Q: A tyrosine is the only aromatic residue in a site of strands and loops on this target, a bacterial DUF3237 domain-containing protein. What can a 77-residue minibinder make of that surface?

The target sequence: MALGELINEETGTITGVRVLPATAEGANYEVCLRAEGSLRGSNYVTNWTYTQVERKDGTIYGHGDGVCKTECGQTLYLKGAGAAKAVTEDGVVYYKVINHWYTESEKFADLNGAAMAGDYDVNADGTTIAKMWILE

The starting binder: MTMQQLIFMIQLAVATNNSDALLQILQRYGGGMTVDEMLKELKKRHKKAKKKGSKIYAKALLKAYKMFKEIKKALNS

The two are predicted to dock like this:
């Protein structure tokens, strides 16, 4: 298994936080993200809602769903999960993520069934950066 | 939960300007820490972040401090 095409790059902002009941693993909360980026030359906006669990050892697990709308009029759905080490001394979280697309768009239908791996960085001010590669 | 983990949750709530989430985080995960104790901790961490040149982190900590100051004012009114 190897990294293939860099499929999308984006920047975003955390737009919501809702505290959830704690789990056996630790603190639990819902996070909303609005991101803008490019998918094979098409600009898009994606909105994610994900659950984030912060474990006793400081490691972080997140999973959720997104909806991507491109400027060319296509809609893509995302499911994703990621893990991170403890937040850095400068307040940054570095997730490694796995995402999957689903779309009824003929333009992007080759993404159906593809797996993507990437980086999702959350800065101390709630701005985000992400890059995703297709796994081959 | 460590103080670093608690501050991280606070950062996310601060980024969204969500004062209710800030208070909930402190109440649920603060281990009995008061708003006054949190203000002292945030001021200390802000000074440290400024000394290190961590500009984004320092600004986030200052914003958190200001939001907890408003929470304190509201609780005392």

A: Every structure and binding effect here is computed, not measured. Binder helix 1 lies across the target's strands, including that tyrosine, Y29. Helix 2 sits by target V19, while helix 4 and the loop before it meet the target loops carrying D90 and A124. Each trial substitutes binder residues in the working design, the best so far.

Q: What does N18→I do, in the loop after helix 1?

A: Predicted affinity decreases. Asparagine hydrogen-bonds to the backbone of target V17, which an isoleucine side chain cannot do, and I18 finds no lasting contact in exchange.

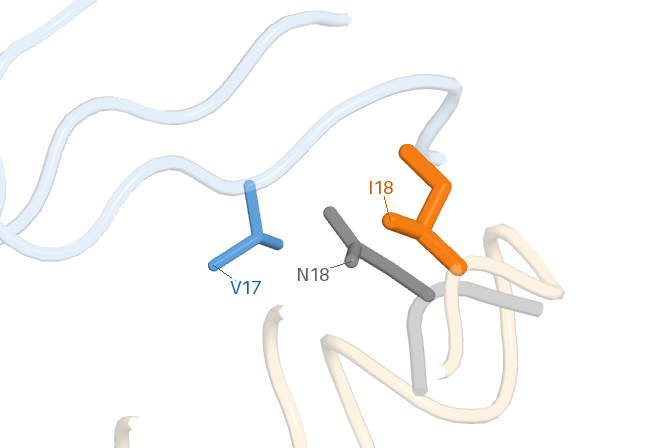
N18→I beside target V17, with the old side chain gray, the new one orange and target residues blue. Dashes in these pictures mark polar contacts in a single prediction; the discussion ignores those that don't recur across predictions.

Q: And M9→W with A13→V, both in helix 1?

A: The pair lowers predicted affinity. Tryptophan keeps target Y29 and trades A27 for V19, while valine rests against target V17, which alanine only grazes. Binder N18 loses its hydrogen bond, so the added bulk may unsettle the fit.

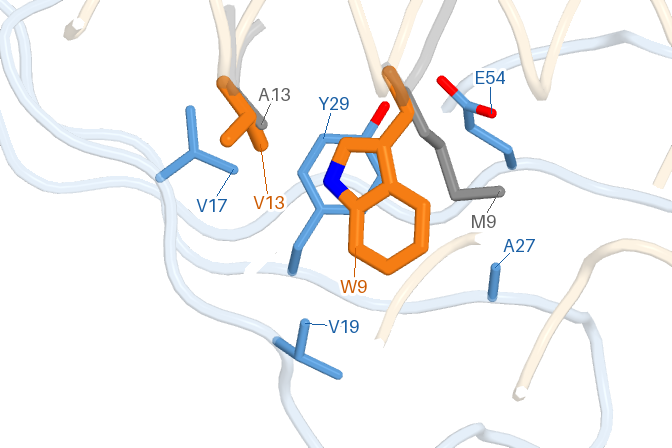
M9→W and A13→V with target V17, V19, A27 and Y29.

Q: What about Y57→F and A60→V in helix 4?

A: Predicted affinity increases, and both carry forward. Without the hydroxyl, the ring leaves target E89 but stays against D90, G91 and A124. Position 60 shifts from target A124 to D125, and binder Y29 gains a hydrogen bond to the backbone of target N28. Nonpolar side chains may fit these loops more snugly, though neither substitution is tested alone.

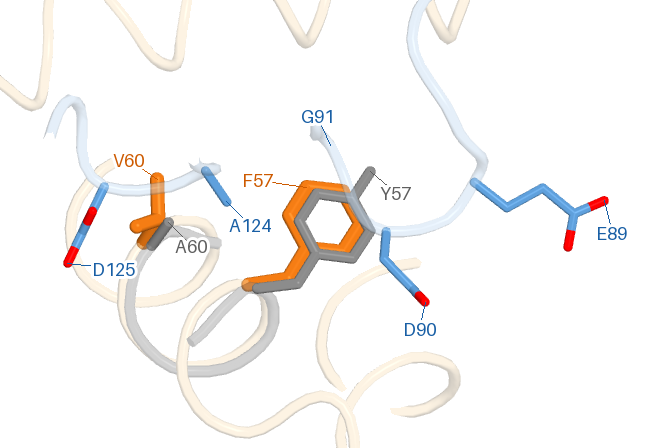
Y57→F and A60→V with target E89, D90, G91, A124 and D125.

Q: Next come S54→V, in the loop before helix 4, and F57→V.

A: Predicted affinity decreases sharply. Position 54 exchanges its hydrogen bond to target D90 for simple contact. V57 also touches D90 but loses target G91 and A124, suggesting that valine is too short to span both loops.

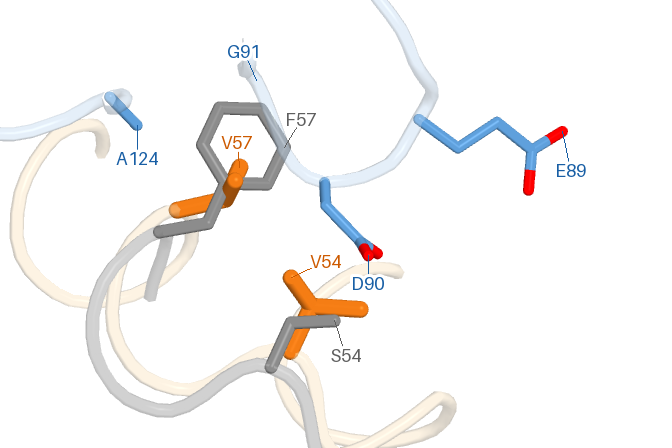
S54→V and F57→V with target E89, D90, G91 and A124.

Q: How does M9→R fare alongside A21→Y in helix 2?

A: There is a large decrease in predicted affinity. Arginine gives up target A27 but adds a hydrogen bond to target Y29 and a salt bridge to E54, and the new tyrosine leans on target V19. However, binder T16 loses target I14 and T15. The new polar bonds may not repay the cost of stripping water from a charge.

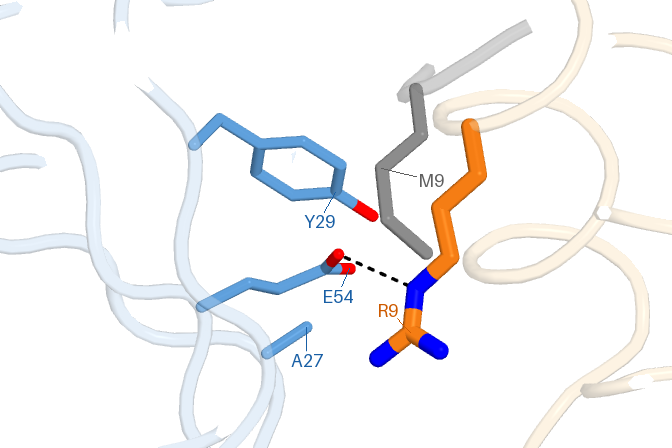
M9→R with target A27, Y29 and E54.

Q: What happens with A15→L in helix 1 and R28→M in helix 2?

A: Predicted affinity falls steeply. Leucine presses against target D125 and G126, which alanine merely brushes. Methionine retains target V19 but loses arginine's hydrogen bond to the L20 backbone. Crowding or the missing bond could be responsible.

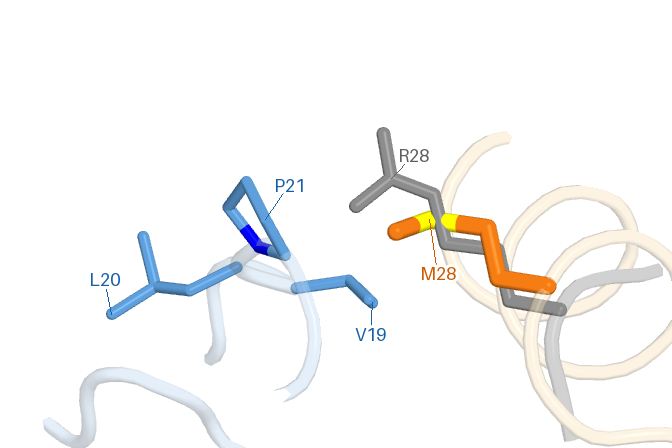
R28→M with target V19, L20 and P21.

Q: And Q24→F in helix 2 with K52→V in helix 3?

A: Together they decrease predicted affinity. Phenylalanine touches target V19, as glutamine does, while binder R28 loses that contact. Valine gives up lysine's salt bridges to target E89 and D90, a plausible cost beside an acidic loop.

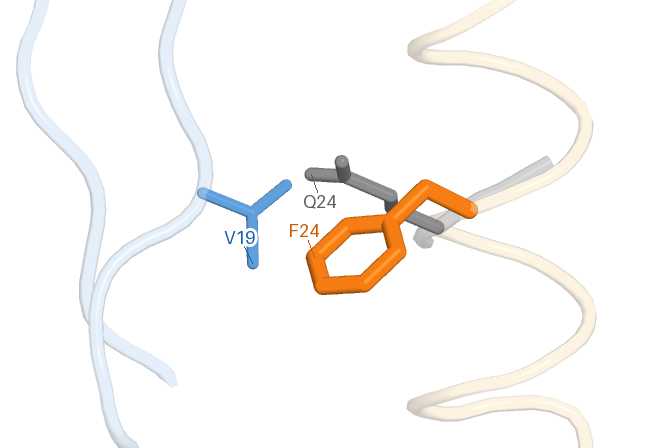
Q24→F beside target V19.

Q: What of L22→A in helix 2 with S54→F?

A: Predicted affinity rises, and both join the working design. Position 22 has no sustained target contact either way. Phenylalanine replaces the hydrogen bond to target D90 with packing along E89 and D90, although binder K52 loses its D90 salt bridge. Even acidic residues offer carbon surface to a ring, which may explain the gain, but A22 could contribute indirectly.

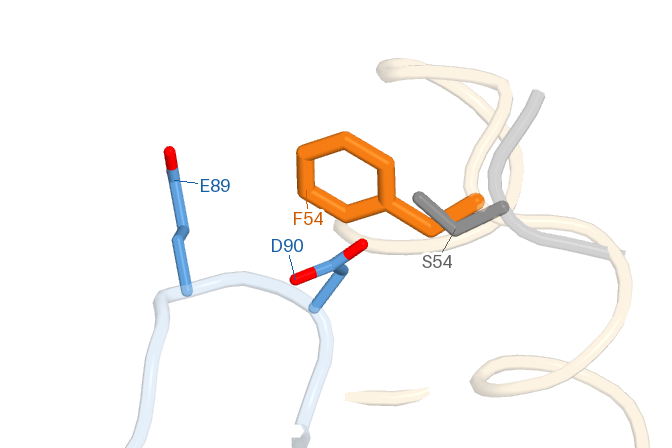
S54→F with target E89 and D90.

Q: The next trial combines A13→L and R28→Q.

A: The result is a large drop in predicted affinity. Leucine makes fuller contact with target V17, but glutamine loses both target V19 and the bond to the L20 backbone. Arginine's reach may matter, or leucine may crowd the strand.

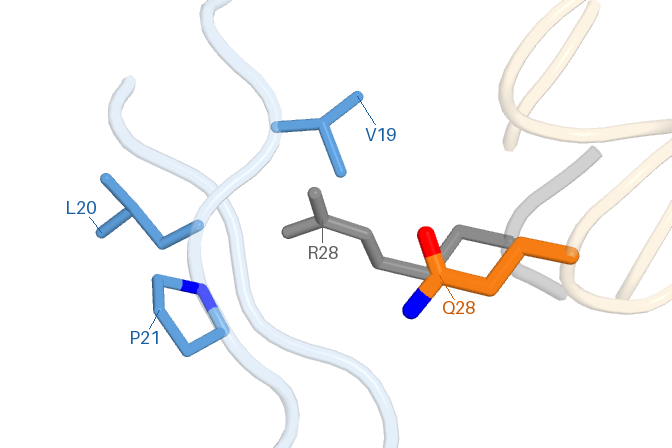
R28→Q with target V19, L20 and P21.

Q: What do Q5→H and L12→P do in helix 1?

A: They decrease predicted affinity. Histidine stays against target E54 but loses the hydrogen bond to the R55 backbone. Proline keeps target V17 and loses target Y29; lacking a backbone NH, it probably also strains the helix.

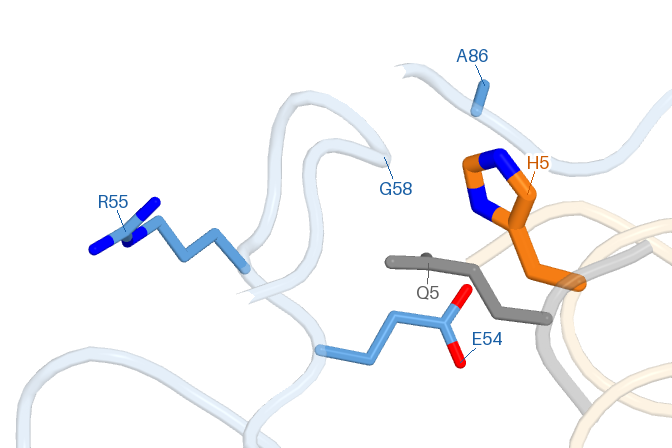
Q5→H with target E54, R55 and G58.

Q: And L12→N with F57→Q?

A: Predicted affinity decreases greatly. Asparagine hydrogen-bonds to target Y29 but leaves V17. Glutamine bonds to the backbone of target E89 and keeps D90, but leaves G91 and A124. These polar bonds seem a poor exchange for hydrophobic packing.

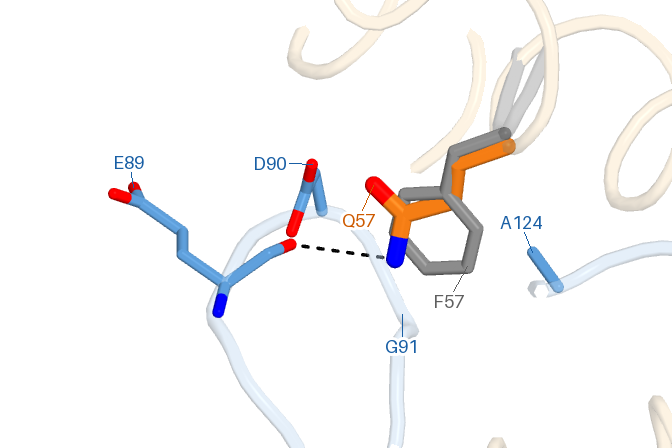
F57→Q with target E89, D90, G91 and A124.

Q: What about F8→D alone, in helix 1?

A: Predicted affinity goes down. Phenylalanine lies against target V87, V93 and V122, whereas aspartate keeps only V87 and brings a negative charge near target E54. Lost packing and repulsion probably both count.

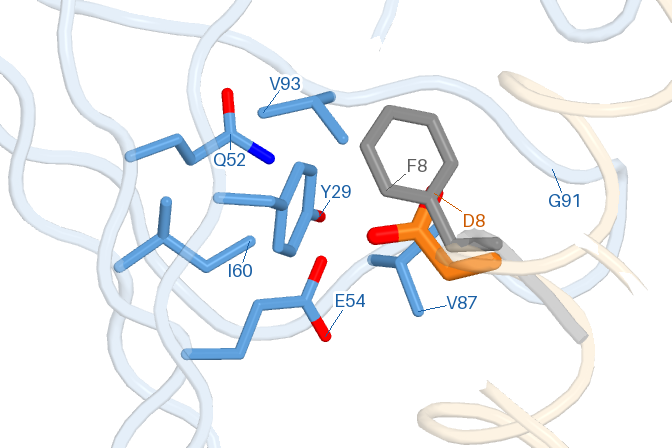
F8→D with target E54, V87 and V93.

Q: And L26→V alone, in helix 2?

A: Predicted affinity increases, so V26 is kept. Neither side chain holds a contact with the target. Binder Y29 gains target V19, while binder M9 loses target A27 and binder R28 loses its backbone bond. Helix 2 may settle differently, but the contacts give no clear explanation.

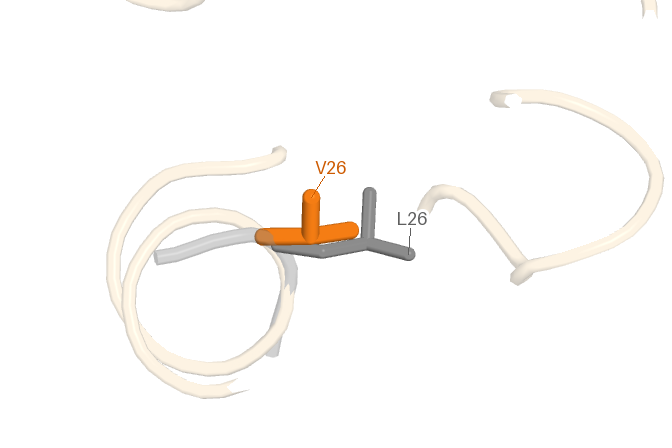
L26→V, with no target residue close enough to be drawn.

Q: How do M1→N, at the binder's tip, and L12→F fare?

A: They bring a decrease in predicted affinity. Asparagine loses methionine's contact with target A27. L12 by now rests on target I14 and V17; phenylalanine keeps I14 and trades V17 for V31 and V122. Binder Q5 loses target E54 and G58, so the larger ring may displace helix 1.

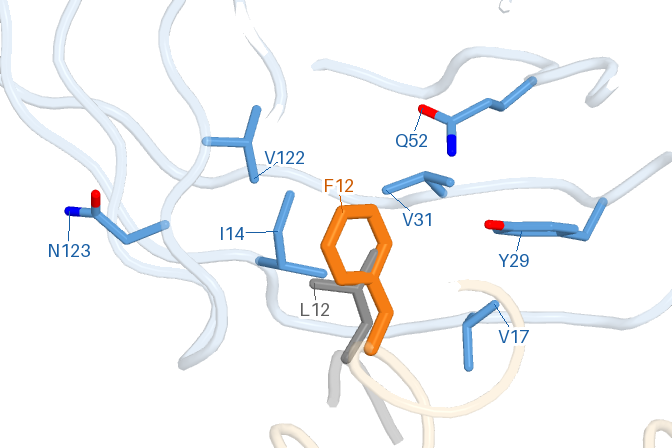
L12→F with target I14, V17, V31 and V122.

Q: What if A15→I accompanies R28→Q?

A: Predicted affinity is much lower. Isoleucine packs against target I14, D125 and G126, while glutamine loses target V19 but bonds to the L20 backbone. That bond is evidently not enough to rescue the pair. Binder Q5 also loses its bonds to target G58 and T59, hinting at a shifted helix.

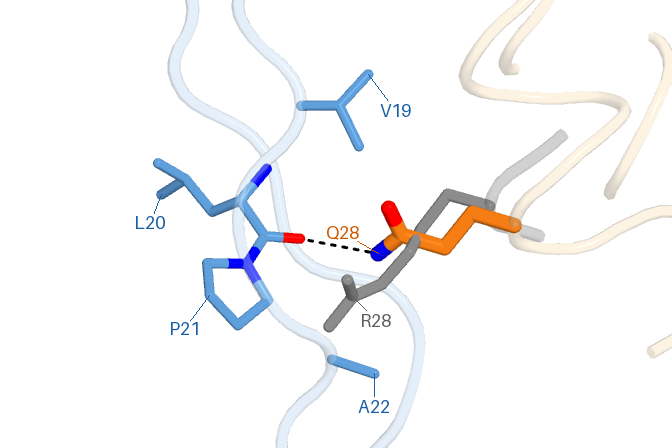
R28→Q with target V19, L20, P21 and A22.

Q: And Q5→M with L12→F?

A: Predicted affinity drops substantially. Methionine touches only target K56, giving up glutamine's packing and its hydrogen bonds to the backbone of target R55, G58 and T59. Phenylalanine adds target V31 and V122 to I14 and V17, but binder F8 loses V122, as though the rings compete for space.

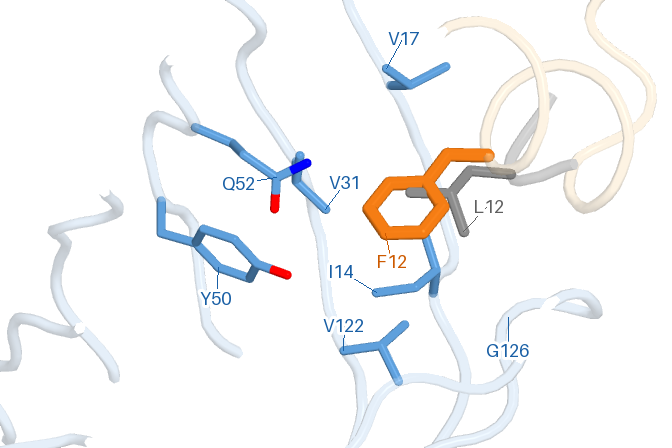
L12→F with target I14, V17, V31 and V122.

Q: What do Q4→Y and M9→Y do in helix 1?

A: They cause a large decrease in predicted affinity. Where Q4 only skims target V87, T88 and E89, tyrosine bonds to the backbone of all three. Y9 adds target A27 to Y29 and E54. Yet binder M1 loses target A27 and Q5 loses target G58, so the rings may gain contacts at their neighbours' expense.

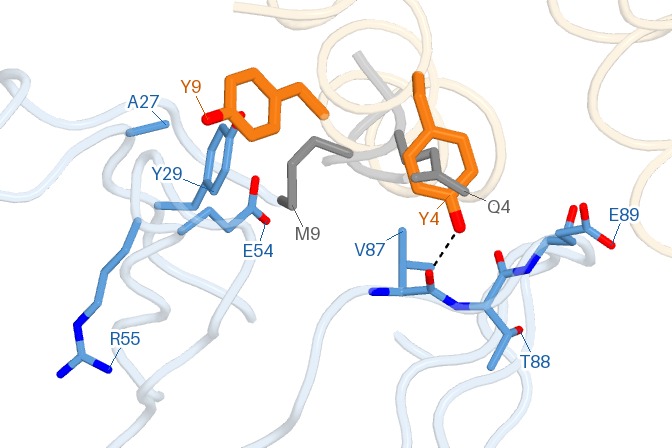
Q4→Y and M9→Y with target A27, Y29, E54, V87, T88 and E89.

Q: And M1→F with A15→H?

A: Predicted affinity decreases steeply. Phenylalanine adds target G26 and K56 to A27. Histidine packs against target I14, D125 and G126, bonding to T13 and the backbone of I14 and D125. Binder Q5 again loses target G58 and T59, as it does with isoleucine at 15, suggesting that bulk here moves the helix.

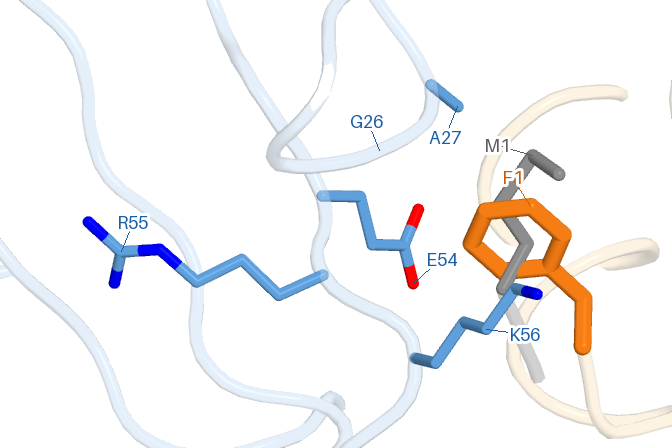
M1→F with target G26, A27 and K56.

Q: Which design is best overall?

A: The one carrying L22→A, L26→V, S54→F, Y57→F and A60→V. Its predicted affinity is far above the start's, and its interface is modelled with confidence.

Its sequence: MTMQQLIFMIQLAVATNNSDAALQIVQRYGGGMTVDEMLKELKKRHKKAKKKGFKIFAKVLLKAYKMFKEIKKALNS

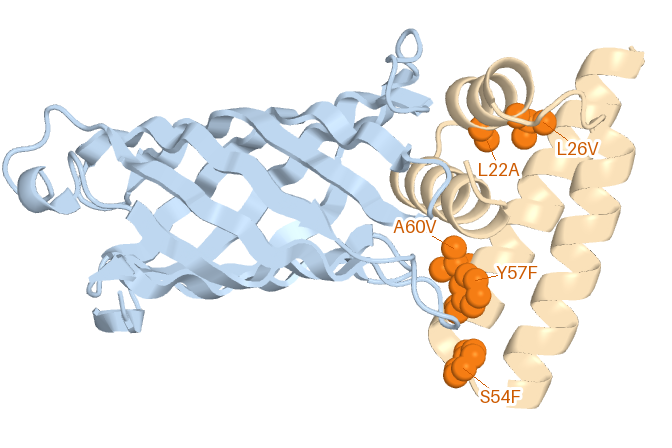
The final complex, with the target pale blue, the binder pale orange and side chains that differ from the start as orange spheres.

Q: So what does this target want from a binder?

A: The predictions favor nonpolar side chains of the right size on helix 1: F8 on the target's valines, flexible M9 by target Y29, and L12 on target I14 and V17. Around them, binder Q5 and Q11 hydrogen-bond to target backbone, and T16 rests on target I14 to G16. On helix 2, long R28 and aromatic Y29 cover target V19. At the target's E89–G91 and A124–D125 loops, the predictions favor rings at binder 54 and 57, valine at 60 and a positive charge at 52. Smaller side chains at 22 and 26 accompany predicted gains without holding the target.

They disfavor an acid at binder 8, isoleucine at 18, bulk at 9, 13 or 15, proline, asparagine or phenylalanine at 12, and loss of R28 or the ring at 57. Most of this comes from paired substitutions, so individual blame is uncertain. Extra contacts often accompany lower predicted affinity when existing ones are disturbed.